Q: The target is the bacterial endodeoxyribonuclease RusA: MSMIDMIELTMPWPPRVLLPNVKSHWAVKARAVKQYREACYFQALEQGARGWTEDGLISFHLVFYPPDKRVRDDDGMISAFKHGRDGIADALKINDHRFRTTFDIAPTKGGMVKVVMRGIDA

The starting nanobody, numbered sequentially along its chain, is: QVQLQESGGGLVEAGGSLRLSCLGSGLISSFDRMGWFRQAPGKEREFVASIFISDGSTNYADSVKGRFTISRDNAKNTVYLQMSSLKPEDTAVYYCAGVRPSGSAVWGQGTQVTVSS

The predicted pose of the binder on its target:
């Protein structure tokens, strides 16, 4: 168990209602949070994410591929994706406080979030 | 809100076959893809198979390739998992789930499959 784990995942783009500045009824937002977390859980499992064997911190690098050319707040995108991170953590059976998040925003269209995870000592 | 209901689970001897069904309360054509997952007692939930609803393309876990087949019937609003050459290690609760293009998911309640030696 001395090998460094690296996992690459592709997640769906977070729904707009998850952005922190979007006004919505609390029940609508709560449902969207749950559903997006479960979607990211589905896709993590489908892509082979399960079990993380190392202790310590995990580099959690995000690349956002926006679905259109709308101007977007990067803090908002990261905040909305927190719920997807929770779904990935569910699949790996780890506590999300272990994640150290970094990000880039790609200029290309696509409407997805690429996630690269590796142990910090890598 | 769409709900998913699994059926077809049960007790079967090793080497046998079962077909699981996943019926949606709303149109399954609203999903981008649907899949089957399983969880044995004390173990992590794992991916079994998925199908893209629009074009029917499929994906399988290595442990089930050649033994399990996922299919859909949009007219019956149902996704199936045909399981054959069953082994005791296939014993689990099997869950159906779907993901929409909007990035939302729905999960069923599960059906028990038990494979006796």
């Amino acid at each position: 168990m001395s090998m460094i784990d690296m996992i690459e995942l592709t997640m769906p783009w977070p729904p707009r209602v998850l952005l922190p500045n979007v006004k919505s009824h609390w029940a609508v937002k709560a449902r969207a949070v749950k559903q997006y977390r479960e979607a990211c859980y589905f896709q993590a499992l489908e892509q082979g994410a399960r079990g993380w064997t190392e202790d310590g911190l995990i580099s959690f690098h995000l690349v956002f591929y926006p679905p259109d050319k709308r101007v977007r707040d990067d803090d908002g995108m990261i905040s909305a994706f927190k719920h997807g991170r929770d779904g990935i953590a569910d699949a790996l059976k780890i506590n999300d406080h272990r994640f150290r998040t970094t990000f880039d925003i790609a200029p290309t269209k696509g409407g997805m979030v690429k996630v690269v995870m590796r142990g910090i000592d890598a | 809100q769409v709900q998913l209901q699994e059926s077809g689970g049960g007790l079967v001897e090793a080497g046998g076959s079962l077909r699981l069904s996943c019926l949606g309360s709303g149109l399954i054509s609203s999903f981008d893809r649907m899949g089957w997952f399983r969880q044995a007692p004390g173990k992590e939930r794992e991916f079994v198979a998925s199908i893209f609803i629009s074009d029917g393309s499929t994906n399988y876990a290595d442990s089930v390739k050649g033994r399990f087949t996922i299919s859909r019937d949009n007219a019956k609003n149902t996704v199936y998992l045909q399981m054959s050459s069953l082994k005791p290690e296939d014993t689990a609760v099997y869950y159906c789930a779907g993901v929409r293009p909007s990035g939302s998911a729905v999960w069923g309640q599960g059906t028990q499959v038990t494979v006796s030696s």

A: All structures and shifts in binding here are computed, with no measurement to confirm them.

Q: The first round is G35N in CDR1, where the binder's glycine grazes target Phe42. What happens?

A: The edit is predicted to destabilize the complex greatly. No reliable pose emerges, so contacts cannot explain it. The starting design remains the parent.

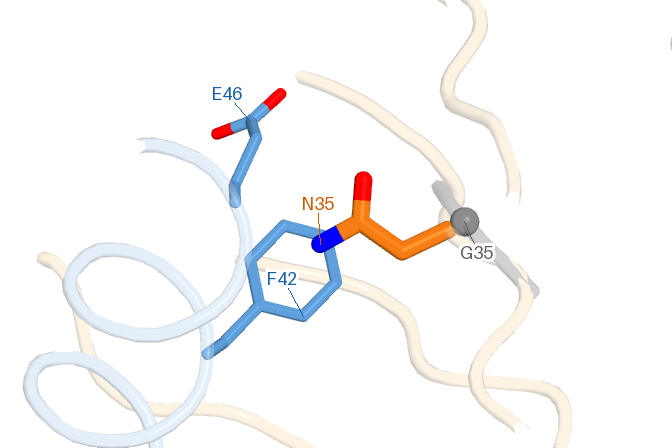
G35N overlaid on the parent's pose near target Phe42 and Glu46, with the old side chain gray, the new orange and target residues blue. The close-ups each come from a single predicted structure, whose polar contacts are dashed; the text follows the consensus of the predictions, so the two can differ.

Q: Next is R33Q/N59S/G103Q/A105V. Binder Arg33 contacts target Phe42, Gln43 and Glu46, while Ala105 lies against target Gln35, Glu38 and Ala39. The others make only glancing contact.

A: A large destabilization is predicted, with no dependable pose. Glutamine cannot keep arginine's salt bridge to target Glu46, which may contribute.

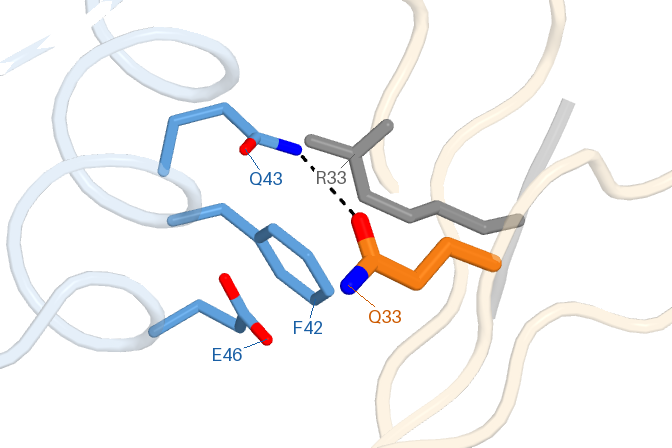
R33Q with target Phe42, Gln43 and Glu46.

Q: And G98M/V99Q/S102L in CDR3? Binder Val99 rests on target Ala39 and Phe42, Gly98 skims Phe42, and Ser102 skims Trp13 and Pro15.

A: These are predicted to destabilize the complex sharply. Binder Gln99 keeps valine's contacts, but Met98 finds no steady partner and Arg33 loses its hydrogen bond to target Gln43. The bulkier loop may sit less well.

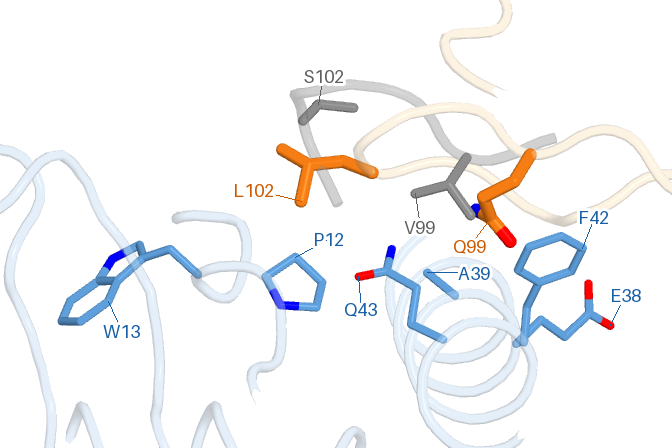
V99Q/S102L with target Pro12, Trp13, Ala39 and Phe42.

Q: What about G103S? This CDR3 glycine lightly touches target Pro12, Pro15, Gln35, Tyr36 and Ala39.

A: It is predicted to stabilize the complex and becomes the parent. Serine nestles against target Pro12, Pro15 and Tyr36 and hydrogen-bonds to the Trp13 backbone. Its small hydroxyl side chain apparently fills a gap while reaching a polar partner.

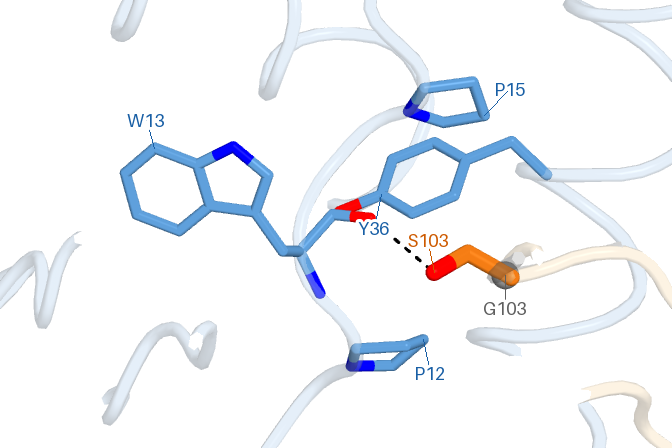
G103S with target Pro12, Trp13, Pro15 and Tyr36.

Q: R33L/G98F/S102N replaces the binder's salt-bridging arginine and residues that brush target Phe42 and Pro15. How does it fare?

A: The prediction is a far less stable complex, without a trustworthy pose. Leucine offers target Gln43 and Glu46 no polar group, though the other edits may also matter.

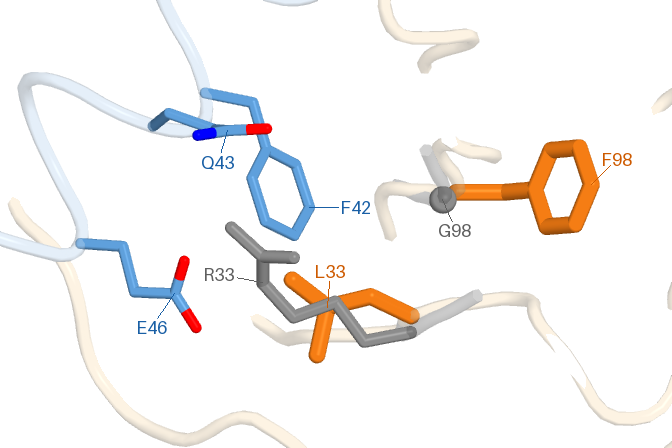
R33L/G98F overlaid on the parent's pose near target Phe42, Gln43 and Glu46.

Q: R33K/M34V/S102D changes that arginine again, plus binder Met34 and Ser102, which graze target Phe42 and Pro15.

A: Together they are predicted to stabilize the complex, and all carry forward. Lysine preserves the hydrogen bond to target Gln43 and the salt bridge to Glu46. Binder Val34 and Asp102 remain peripheral, so the contacts don't explain the gain.

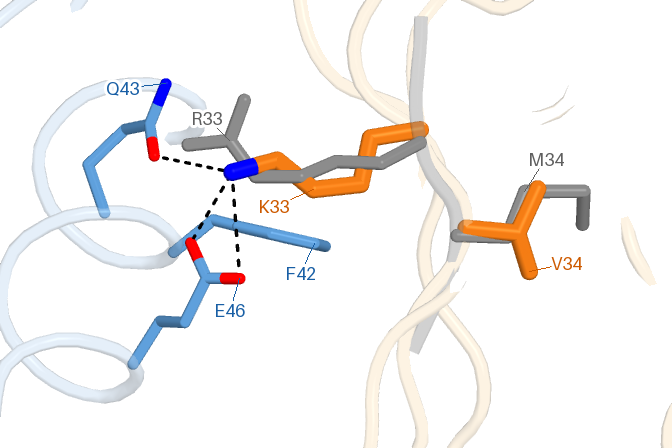
R33K/M34V with target Phe42, Gln43 and Glu46.

Q: Then comes G98L/V99T/D102Y/S104P. Binder Val99 leans on target Phe42 and Ser104 on target Gln35, while the others hardly touch.

A: Predicted stability drops steeply, and no pose is convincing. Proline's rigidity or the added bulk could distort CDR3.

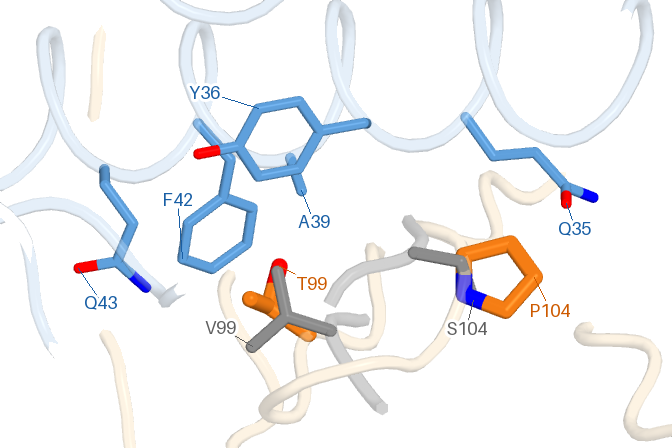
V99T/S104P with target Gln35, Ala39 and Phe42.

Q: And S50A/N59T/R100P? In CDR2, binder Ser50 hydrogen-bonds to target Glu46 and Asn59 brushes it. Arg100 grazes target Gln35.

A: This set is predicted to destabilize the complex strongly. Binder Ala50 and Thr59 only skim the glutamate, and Pro100 has no steady contact. Losing serine's hydroxyl is one plausible cause.

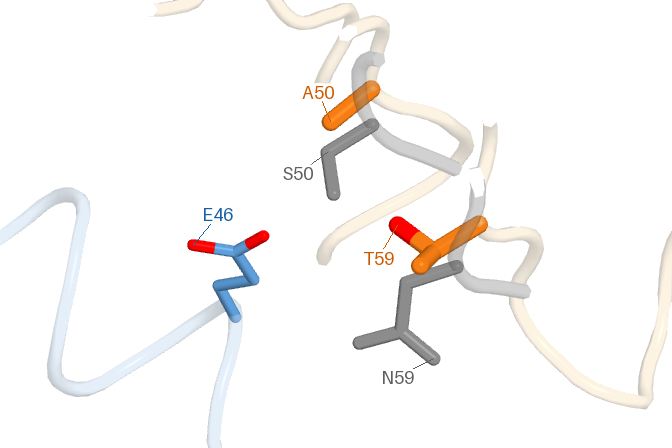
S50A/N59T with target Glu46.

Q: What of V34E/S103N/S104I? Binder Val34 skims target Phe42, Ser103 engages Pro12, Trp13 and Tyr36, and Ser104 meets target Gln35.

A: The complex is predicted to be much less stable. Binder Ile104 keeps its contact, but Asn103 retains only target Pro12, suggesting a poorer fit. Binder Glu34, at a position that usually faces inward, may also disturb the fold.

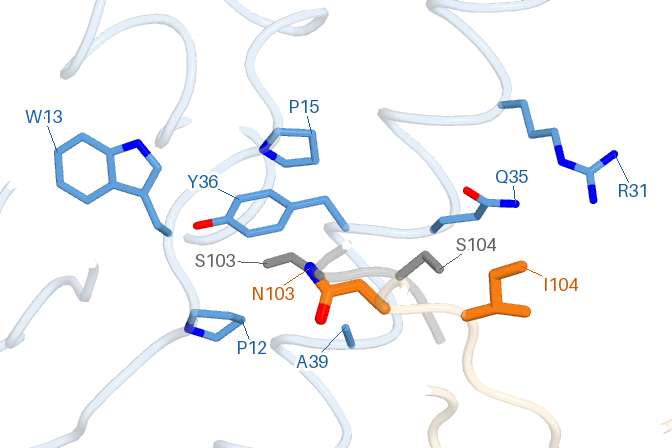
S103N/S104I with target Pro12, Trp13, Gln35 and Tyr36.

Q: Next is G35Q/F52V/D55S/V99L. Binder Gly35 grazes target Phe42 and Val99 rests on it. Phe52 and Asp55 have no steady partners.

A: The combination is predicted to stabilize the complex and becomes the parent. Binder Gln35 hydrogen-bonds to target Gln43 and Glu46, perhaps through reach that asparagine lacks, while Leu99 makes only light contact. Binder Asn59 gains a hydrogen bond to target Glu46 and Arg45 one to Tyr41, though Lys33 loses packing. The richer polar network probably helps, but no edit is isolated.

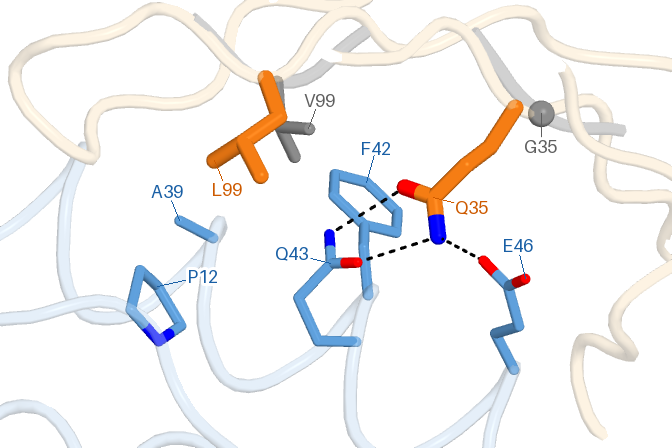
G35Q/V99L with target Phe42, Gln43 and Glu46.

Q: How about A97R/S103A/A105I? Binder Ala97 and Ala105 both lie against target Phe42, and Ser103 bonds to the Trp13 backbone.

A: Heavy destabilization is predicted, with no credible pose. Larger side chains may crowd the target helix, and Ala103 lacks serine's hydroxyl.

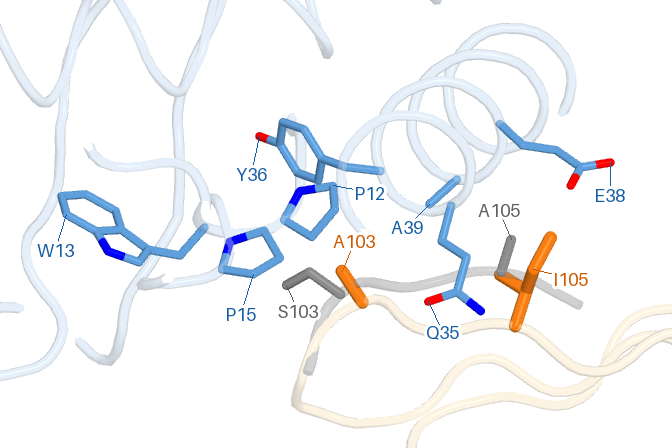
S103A/A105I with target Trp13, Gln35, Glu38 and Ala39.

Q: In S50G/N59Q/A97G/S104G, binder Ser50 and Asn59 start out hydrogen-bonded to target Glu46, with Ala97 on Phe42 and Ser104 on target Gln35.

A: These edits are predicted to destabilize the complex severely. Binder Gln59 still touches the glutamate, but both hydrogen bonds disappear, and Gly97 loses target Phe42. The glycines probably leave gaps and loosen the loops.

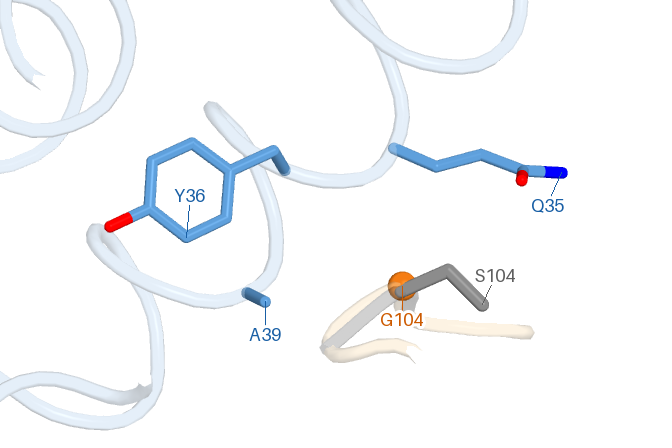
S104G with target Gln35, Tyr36 and Ala39.

Q: What does N59D do alone, given that this binder asparagine hydrogen-bonds to target Glu46?

A: It is predicted to destabilize the complex greatly. Aspartate holds no steady contact, the pose shifts, and binder Arg45 loses its bond to target Tyr41. Swapping a hydrogen-bond donor for a similarly sized negative group likely repels the glutamate.

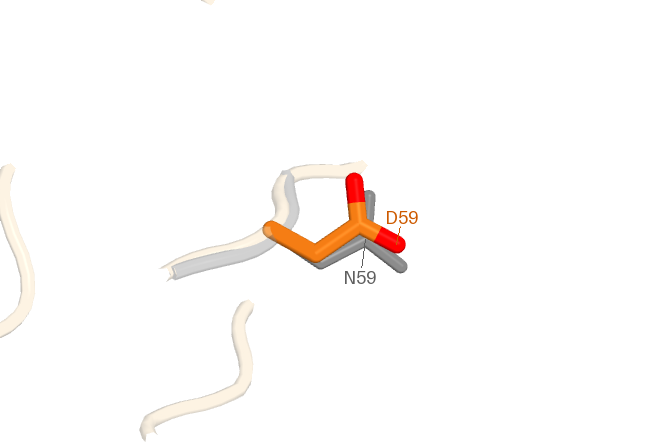
N59D with the old binder overlaid on the new pose and no target residue near enough to draw.

Q: And K33A/Q35G/D102S/S103G? Binder Lys33 and Gln35 hold target Gln43 and Glu46, Asp102 brushes Pro15, and Ser103 bonds to Trp13.

A: A major loss of stability is predicted, and the pose is uncertain. Removing polar anchors from both CDR1 and CDR3 is the likely reason.

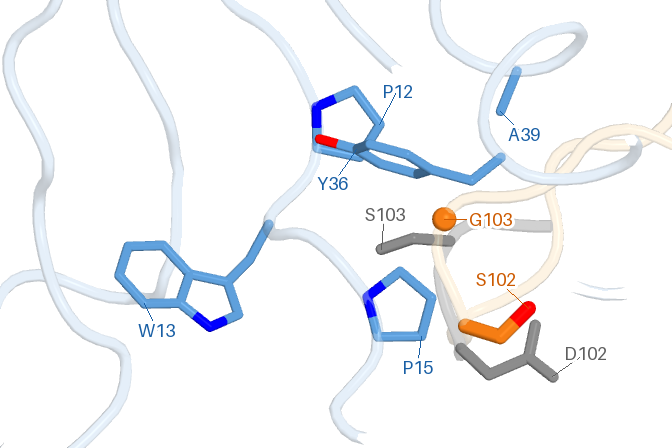
D102S/S103G overlaid on the parent's pose near target Pro12, Trp13, Pro15 and Tyr36.

Q: Q35Y/A97N/L99I/A105V alters the binder glutamine bonded to target Gln43 and Glu46, both alanines on Phe42, and a leucine grazing Ala39.

A: The predicted complex is far less stable. Binder Ile99 and Val105 pack against the helix, and Tyr35 bonds to target Glu46. However, neither Tyr35 nor Lys33 bonds to target Gln43, and binder Asn97 loses Phe42. Those losses may outweigh a new salt bridge from binder Glu44 to target Lys93.

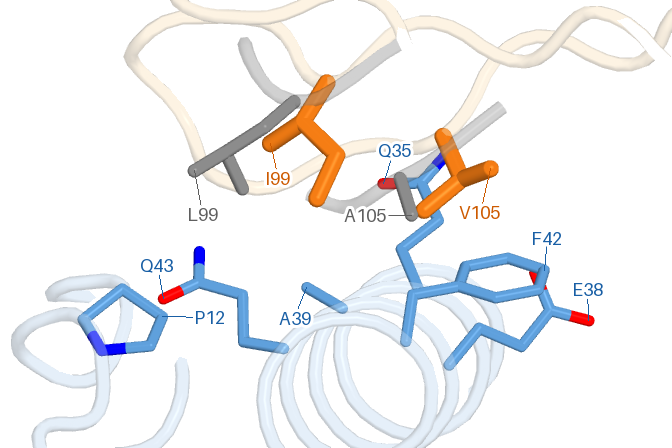
L99I/A105V with target Glu38, Ala39 and Phe42.

Q: What about K33G/R100D/S104G/A105V? Binder Lys33 pairs with target Glu46, while the other residues all touch target Gln35, Arg100 only faintly.

A: They are predicted to destabilize the complex substantially, leaving no reliable pose. The missing lysine charge could contribute.

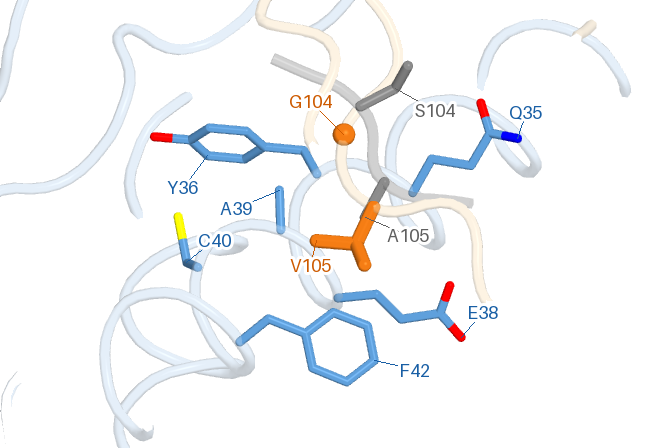
S104G/A105V overlaid on the parent's pose near target Gln35, Glu38 and Ala39.

Q: Next, S50N/L99T/R100Q/V106L. Binder Ser50 bonds to target Glu46, Leu99 skims Pro12, Ala39 and Gln43, and the others skim target Gln35.

A: Predicted stability falls a long way. Without a dependable pose, the cause stays unclear.

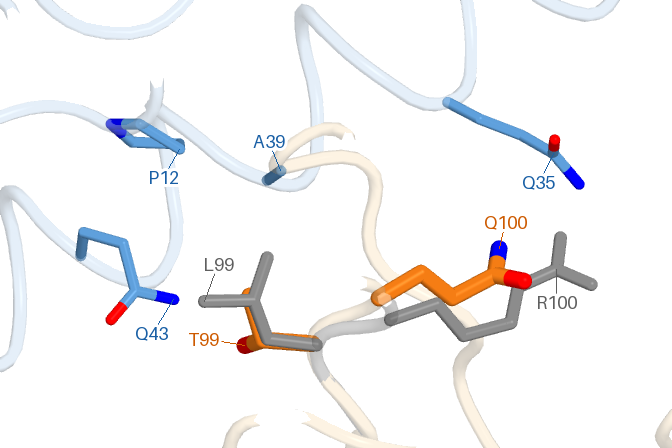
L99T/R100Q overlaid on the parent's pose near target Pro12, Gln35, Ala39 and Gln43.

Q: And S50E/R100A/D102E? It replaces that same serine, along with binder residues brushing target Gln35 and Pro15.

A: Again a large destabilization is predicted, with no settled pose. Binder Glu50 would put negative charge beside target Glu46, probably repelling it.

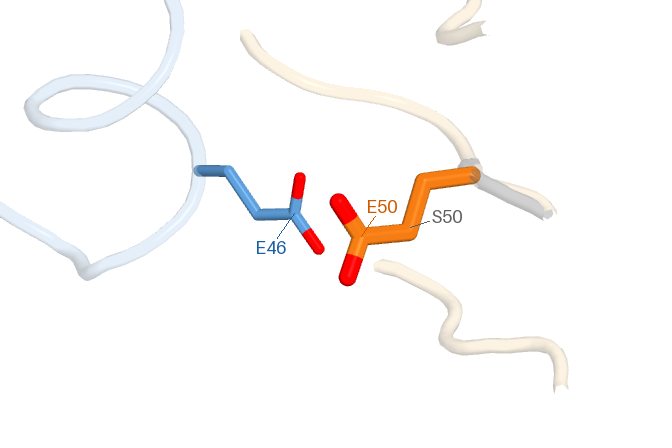
S50E overlaid on the parent's pose near target Glu46.

Q: Which design is best overall?

A: The parent carrying R33K/M34V/G35Q/F52V/D55S/V99L/S102D/G103S, which is predicted to form a far more stable complex than the start, with a confidently modelled interface.

Its sequence is: QVQLQESGGGLVEAGGSLRLSCLGSGLISSFDKVQWFRQAPGKEREFVASIVISSGSTNYADSVKGRFTISRDNAKNTVYLQMSSLKPEDTAVYYCAGLRPDSSAVWGQGTQVTVSS

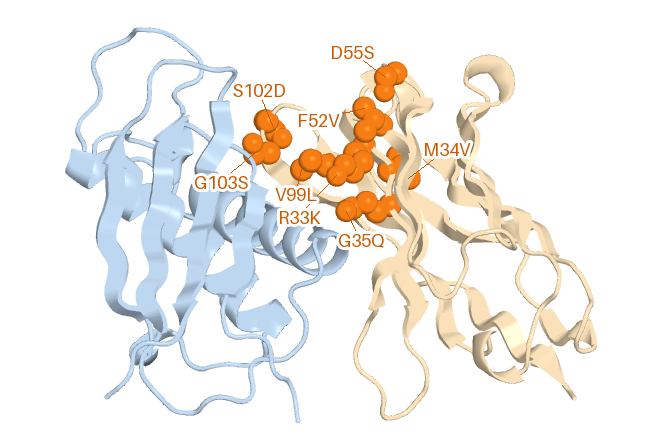
The final complex, with the target pale blue, the binder pale orange and side chains that differ from the start as orange spheres.

Q: What does this target want from a binder?

A: The predictions favor a positive charge and hydrogen-bond donors around target Gln43 and Glu46, supplied by binder Lys33, Gln35, Ser50 and Asn59. At binder position 103 they favor serine, which fits against target Pro12 and Tyr36 and reaches the Trp13 backbone.

Target Phe42 is covered by nonpolar groups: the binder's small Ala97 and Ala105 and its framework Phe37 and Trp107. Ala105 also makes a backbone hydrogen bond with target Gln35. Further framework contacts join binder Arg45 to target Tyr41 and Leu45, and binder Glu46 to target Arg50.

The predictions disfavor acidic side chains near target Glu46, asparagine at binder position 35, losing the charge at 33, and bulk at 97, 98 and 105. Only N59D and G35N test these warnings singly, so the rest are inferences from combined edits.